User: The target is a cysteine methyltransferase from the Microgenomates group, possibly a single domain: MKQLHNKNQEVFNLIARIPKGKVTTYGALASKINTSARAVGTILHSNPDPQRYPCHRVVRSDGSLATGYAFGGKQEQMRKLKEEGVVFKHGRVVL

The starting antibody Fv, numbered sequentially along its heavy (H:) and light (L:) chains, with target residues left unprefixed: VH: EVQLVESGGGLMRPGGSLKLSCAASGFTFSSYFMSWVRQTPEKRLEWVAYINPDGGDTYYADTEKGRFTISRDNAKNTLYLQLSSLKIEDTAMYYCVRGYTSPIFIYYWGQGTSVTVSS VL: DIKMTQSPSSMYASLGERVTFTCKASQDVYGWLSWFQQRPGKSPKTLIYRSDKLADGVPSRFSGSGSGQDYSLTISSLEYEDMGVYFCLQDLDIPLTFGGGTKLELK

Advisor: All structures and binding effects here are computed predictions, not measurements.

User: The first step combines H:Asp57Ser and H:Pro103Gly. How should it rank against the starting sequence?

Advisor: Above it in predicted binding, so it becomes the parent sequence. In CDR-H2, H:Ser57 gives up the aspartate's salt bridge to Lys22. In CDR-H3, proline rested against the helical Lys82 and Glu83, whereas H:Gly103 forms a backbone-to-backbone hydrogen bond with Glu83, as H:Ser102 loses its bond there. Glycine has the flexibility and backbone NH that proline lacks, which may help, though neither change is tested alone.

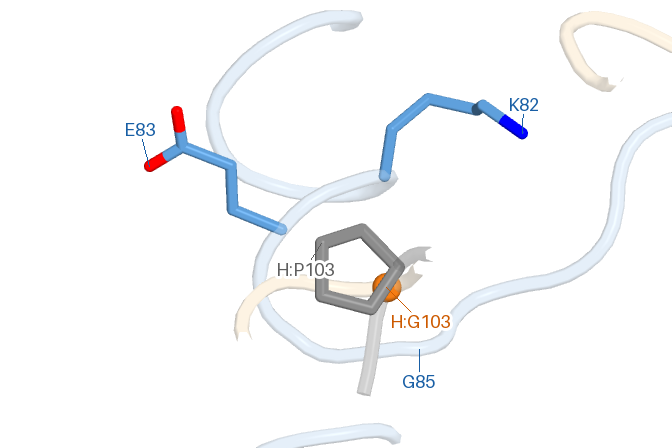
H:Pro103Gly beside Lys82, Glu83 and Gly85, with the old side chain gray, the new one orange and the target blue. In every panel, a dashed line is a polar contact in that particular model; the description keeps to bonds found in a majority of the models.

User: Suppose we swap in H:Ser102Tyr and L:Ile94Asp. Is that an upgrade?

Advisor: No, a large predicted downgrade. In CDR-L3, L:Asp94 keeps the backbone bond to Phe88 but loses isoleucine's contact with Val87, a nonpolar loop residue that probably suits a carboxylate poorly. H:Tyr102 only grazes the helix, as serine did, and the H:Gly103 bond disappears.

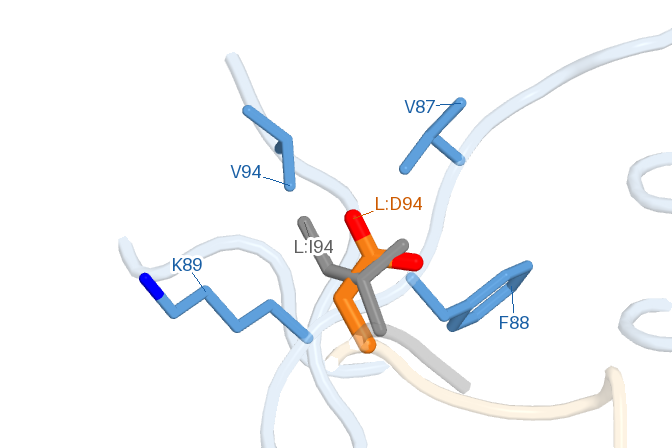
L:Ile94Asp with Val87, Phe88, Lys89 and Val94.

User: Would H:Gly103Thr with L:Leu92Asp bind less well than the parent sequence?

Advisor: Yes, far less well in the model. H:Thr103 touches Glu83 without glycine's backbone bond. L:Asp92 gains a salt bridge to Lys82 but loses leucine's packing against Met78 and Lys82, and L:Asp91 loses its bond to Lys82. The new charge pair apparently cannot compensate.

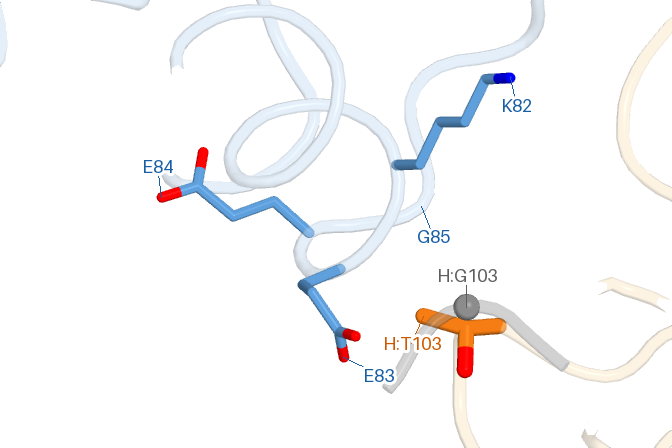
H:Gly103Thr with Lys82, Glu83, Glu84 and Gly85.

User: Do H:Tyr59Ile, H:Ser102Ala and H:Phe105Tyr make the binder less effective?

Advisor: Yes, less effective, by prediction. In CDR-H2, H:Ile59 reaches Val94 but not Val87, where tyrosine covered both. H:Tyr105 leans on Val87 instead of Gly85, and H:Ala102 only skims the surface. The H:Gly103 bond and the salt bridge from H:Asp62 to Lys89 also go, so the cause is unresolved.

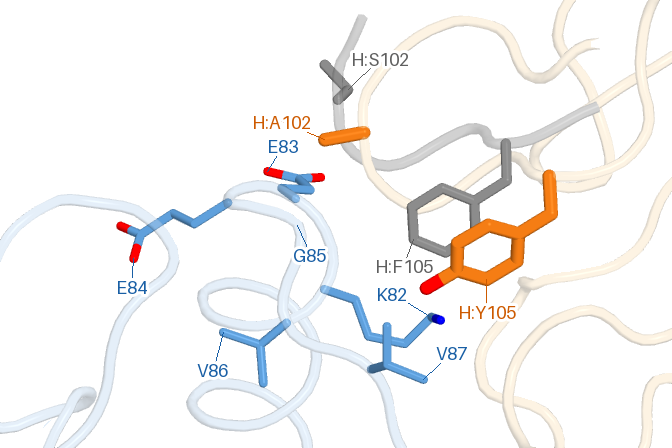
H:Phe105Tyr and H:Ser102Ala along the target from Lys82 to Val87.

User: Rate H:Gly103Met with L:Asp93Ile: helps, hurts or neutral?

Advisor: It is predicted to hurt badly. The model cannot place this variant reliably, so its contacts are unknown. L:Asp93 hydrogen-bonded to the loop backbone from Lys89 to Gly91, which an isoleucine side chain cannot do, and methionine might crowd the spot glycine held.

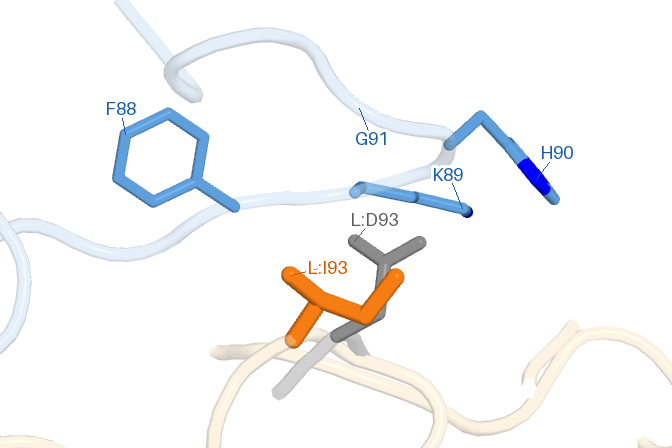
L:Asp93Ile with Phe88, Lys89, His90 and Gly91.

User: Say whether H:Phe33Lys with L:Arg50Lys raises binding.

Advisor: It doesn't; predicted binding is flat, and the parent sequence stays. In CDR-L2, L:Lys50 preserves arginine's salt bridge to Glu83, suggesting that either positive side chain serves. In CDR-H1, H:Lys33 only brushes Gly85, as phenylalanine did.

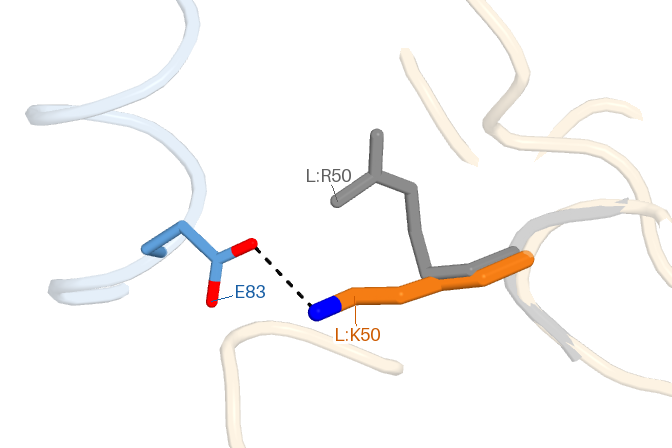
L:Arg50Lys with Glu83.

User: Where do H:Ser102Arg and H:Phe105Tyr rank against the parent sequence?

Advisor: Level with it in the prediction, and they are not kept. H:Arg102 gains a salt bridge to Glu83 but approaches the like-charged Arg79, so attraction and repulsion may cancel. H:Tyr105 trades phenylalanine's packing against Gly85 for glancing contacts.

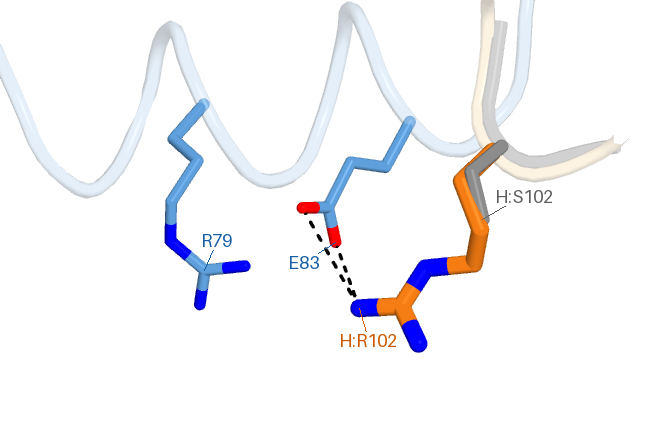
H:Ser102Arg with Arg79 and Glu83.

User: Would L:Tyr30Leu with L:Asp93Thr be an upgrade?

Advisor: No, the model sees a steep downgrade. In CDR-L1, L:Leu30 hardly reaches Gln75, on which tyrosine rested. L:Thr93 bonds to the backbone of Phe88 and His90 but lets go of Lys89 and Gly91. A neutral hydroxyl may hold this loop less well than a carboxylate.

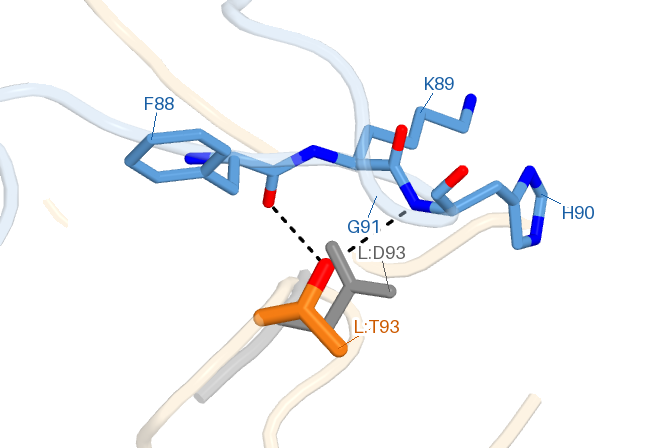
L:Asp93Thr with Phe88, Lys89, His90 and Gly91.

User: Would H:Ser102Ala with L:Ile94Asn bind less well?

Advisor: Yes, predicted binding is much weaker. H:Ala102 meets Glu83 and Glu84, but the H:Gly103 bond is lost. Like aspartate, L:Asn94 keeps the Phe88 bond and loses Val87. Since asparagine is neutral, lost nonpolar contact fits both results better than charge does, although both variants also change H:Ser102.

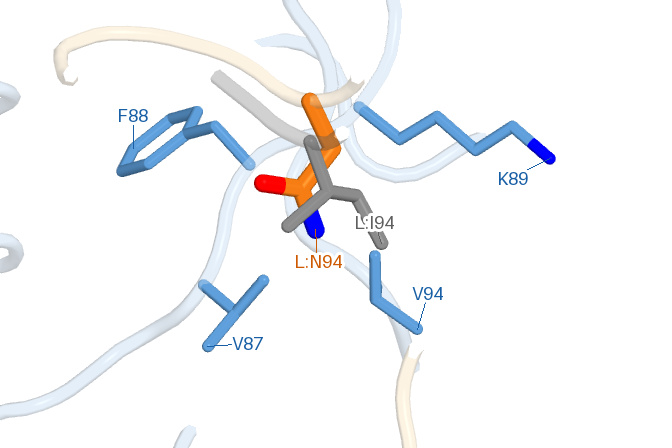
L:Ile94Asn with Val87, Phe88, Lys89 and Val94.

User: Do H:Phe33Thr and L:Asp93Glu make the binder less effective?

Advisor: No, it is predicted to be more effective, and this becomes the parent sequence. The longer L:Glu93 retains a carboxylate, still bonding to the His90 and Gly91 backbone and lying against Phe88 and Lys89. H:Thr33 loses a faint touch on Gly85, and H:Phe105 now contacts Val87. These contacts don't clearly explain the gain.

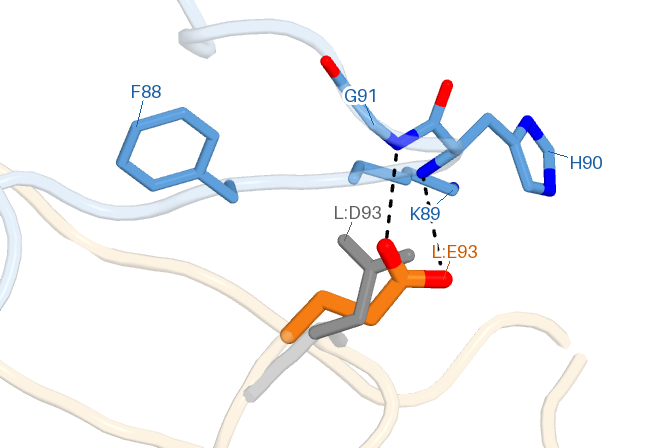
L:Asp93Glu with Phe88, Lys89, His90 and Gly91.

User: How would you rate H:Thr33Phe, H:Tyr50Phe and H:Phe105Met?

Advisor: Together they help predicted binding, and all enter the parent sequence. The restored H:Phe33 now settles against Gly85, as does H:Met105, replacing a phenylalanine that touched Val87. In CDR-H2, H:Phe50 keeps the Val87 contact without tyrosine's hydroxyl. Gly85 has no side chain, so the benefit may come from nonpolar groups fitting closely over its backbone.

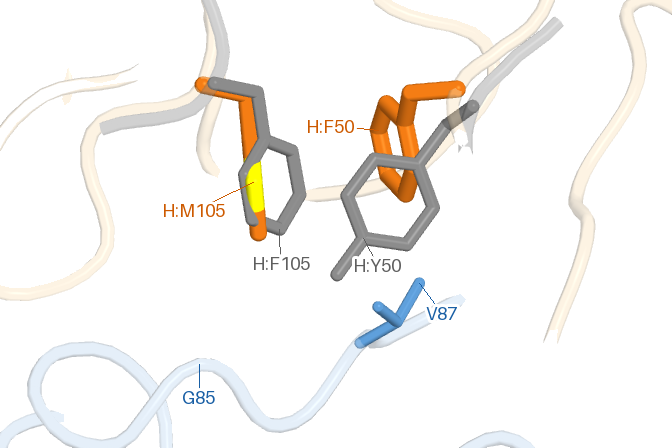
H:Phe105Met and H:Tyr50Phe with Gly85 and Val87.

User: Does H:Gly103Gln with L:Leu92Asp raise binding?

Advisor: It doesn't; it lowers the predicted binding. H:Gln103 bonds to the Glu83 backbone, but glycine's backbone-to-backbone link is gone. L:Asp92 again pairs with Lys82 at the expense of Met78, and both it and L:Asp91 lose their backbone bonds to Lys82. H:Phe33 and L:Tyr30 also lose contact, hinting at a poorer overall fit.

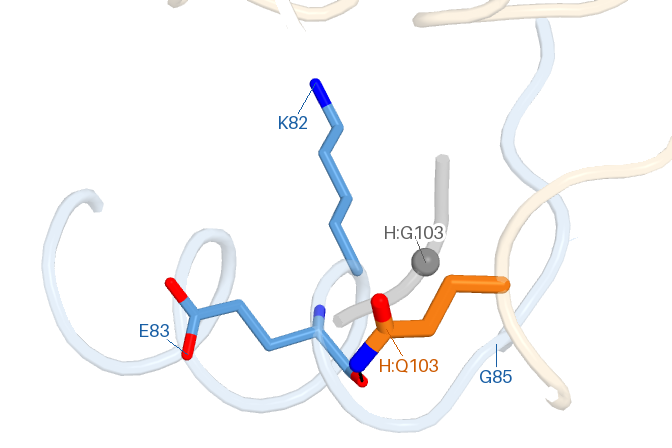
H:Gly103Gln with Lys82, Glu83 and Gly85.

User: How should H:Gly99Gln, H:Gly103Pro and L:Trp32Phe rank?

Advisor: Below the parent sequence, as modelled. H:Pro103 loses the Glu83 bond, while position H:99 makes no lasting contact either way. In CDR-L1, L:Phe32 meets Arg79 and Lys82, whereas tryptophan covered Lys82 and Glu83. L:Arg50 also ends up near Arg79, which may add repulsion.

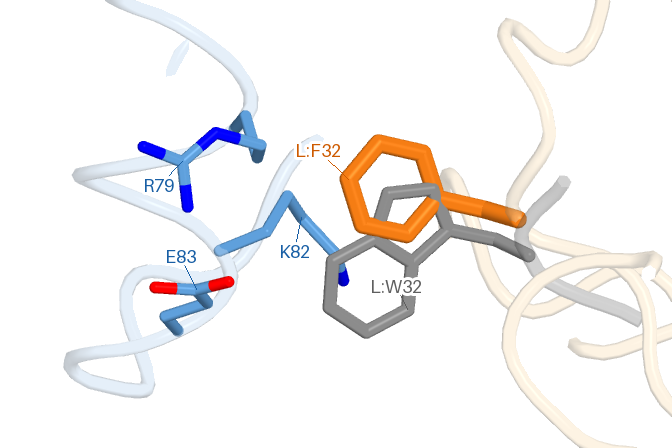
L:Trp32Phe with Arg79, Lys82 and Glu83.

User: Suppose we try H:Tyr59Phe and L:Trp32Thr. An upgrade?

Advisor: No, a predicted downgrade. H:Phe59 still covers Val87 and Val94, but L:Thr32 has no stable hold on the helix, and L:Leu92 loses Met78. The likelier cause is removing the broad ring that lay along Lys82 and Glu83.

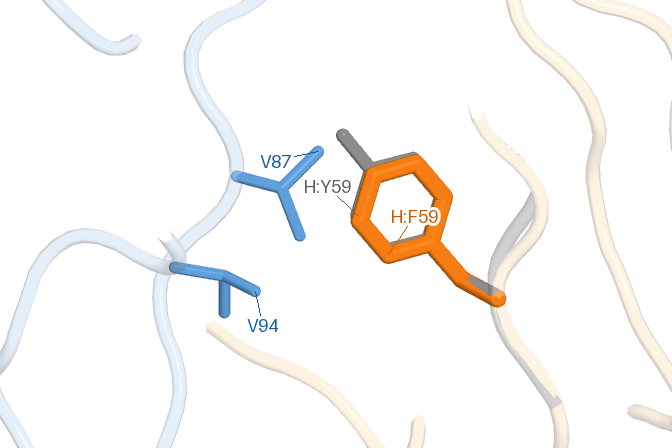
H:Tyr59Phe with Val87 and Val94.

User: Would H:Phe50Tyr with H:Gly103Glu bind less well?

Advisor: Yes, it is expected to bind far less well. H:Glu103 loses the backbone bond and puts a negative charge beside Glu83. H:Ser102 regains its bond there, while H:Tyr59 loses Val94. H:Tyr50 still touches Val87, as it did in earlier parent sequences, so the glutamate is the stronger suspect.

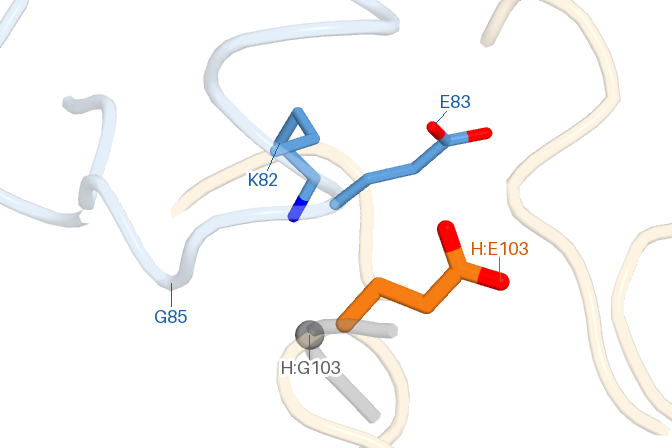
H:Gly103Glu with Lys82, Glu83 and Gly85.

User: Do L:Leu92Phe, L:Glu93Tyr and L:Ile94Val make the binder less effective?

Advisor: Yes, less effective in the model. L:Phe92 spreads over Met78, Lys82 and Phe88 but loses its backbone bond to Lys82. L:Tyr93 lies on the loop without glutamate's bonds to His90 and Gly91, while L:Val94 preserves isoleucine's contacts. Extra aromatic surface seems a poor substitute for those hydrogen bonds.

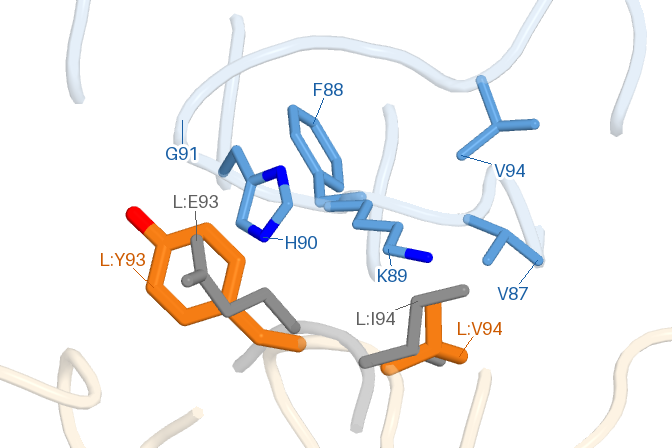
L:Glu93Tyr and L:Ile94Val with the Val87 to Gly91 loop and Val94.

User: Rate L:Trp32Ala with L:Leu92Ile.

Advisor: The pair hurts predicted binding. L:Ala32 loses tryptophan's contact with Lys82 and Glu83, presumably because it is too short. L:Ile92 keeps Met78 but drops the backbone bond to Lys82, so both changes remove contacts with that lysine.

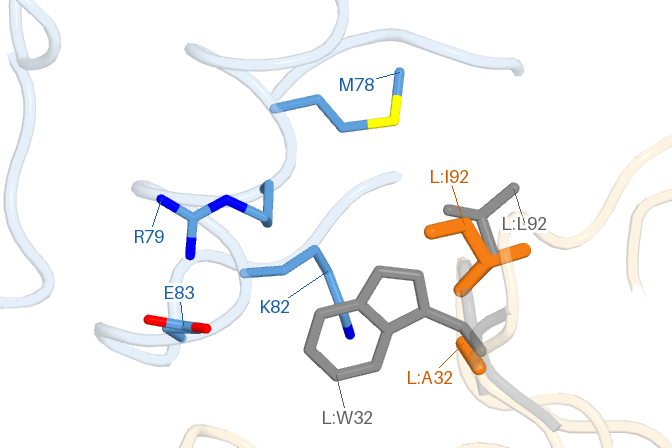
L:Leu92Ile and L:Trp32Ala with Met78, Arg79, Lys82 and Glu83.

User: Do H:Phe33Tyr, H:Gly103Lys and L:Trp32Ala raise binding?

Advisor: They don't; predicted binding falls sharply. H:Tyr33 swaps packing for a hydrogen bond to the Gly85 backbone. H:Lys103 replaces glycine's bond with a salt bridge to Glu83, but L:Arg50 loses its own, and L:Ala32 again misses the helix. Even a complementary charge at H:103 does not rescue this combination.

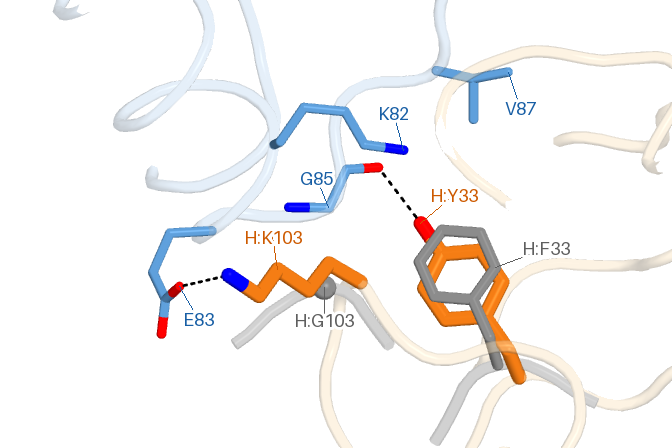
H:Gly103Lys and H:Phe33Tyr with Lys82, Glu83, Gly85 and Val87.

User: Which design is best overall?

Advisor: The one carrying H:Tyr50Phe, H:Asp57Ser, H:Pro103Gly, H:Phe105Met and L:Asp93Glu. It has a confidently modelled interface and is predicted to bind far better than the start.

Its sequence is: VH: EVQLVESGGGLMRPGGSLKLSCAASGFTFSSYFMSWVRQTPEKRLEWVAFINPDGGSTYYADTEKGRFTISRDNAKNTLYLQLSSLKIEDTAMYYCVRGYTSGIMIYYWGQGTSVTVSS VL: DIKMTQSPSSMYASLGERVTFTCKASQDVYGWLSWFQQRPGKSPKTLIYRSDKLADGVPSRFSGSGSGQDYSLTISSLEYEDMGVYFCLQDLEIPLTFGGGTKLELK

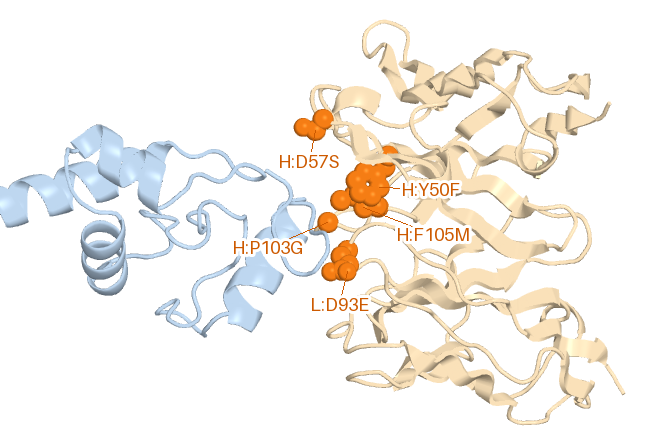
The final complex, with the target pale blue, the binder pale orange and side chains that differ from the start as orange spheres.

User: What does this target want from a binder?

Advisor: The predictions favor a grip on both the helix around Lys82 and Glu83 and the loop that follows, though changes always come in groups, so individual preferences are inferred.

On the helix, they favor glycine at H:103 for its backbone bond to Glu83, tryptophan at L:32 across Lys82 and Glu83, and arginine or lysine at L:50 opposite Glu83. Leucine at L:92 covers Met78 while its backbone, like that of L:Asp91, bonds to Lys82, and L:Tyr30 rests on Gln75.

On the loop, they favor a carboxylate at L:93 for the His90 and Gly91 backbone, and isoleucine at L:94, touching Val87 and pairing its backbone with Phe88. Aromatic rings at H:50 and H:59 cover Val87, the latter also Val94, while H:Phe33 and H:Met105 lie over Gly85.

They argue against replacing H:Gly103, shrinking L:Trp32, putting polar residues at L:94 or removing the acid at L:93. They also discourage trading close packing and backbone bonds for new salt bridges, since no variant that adds one improves predicted binding.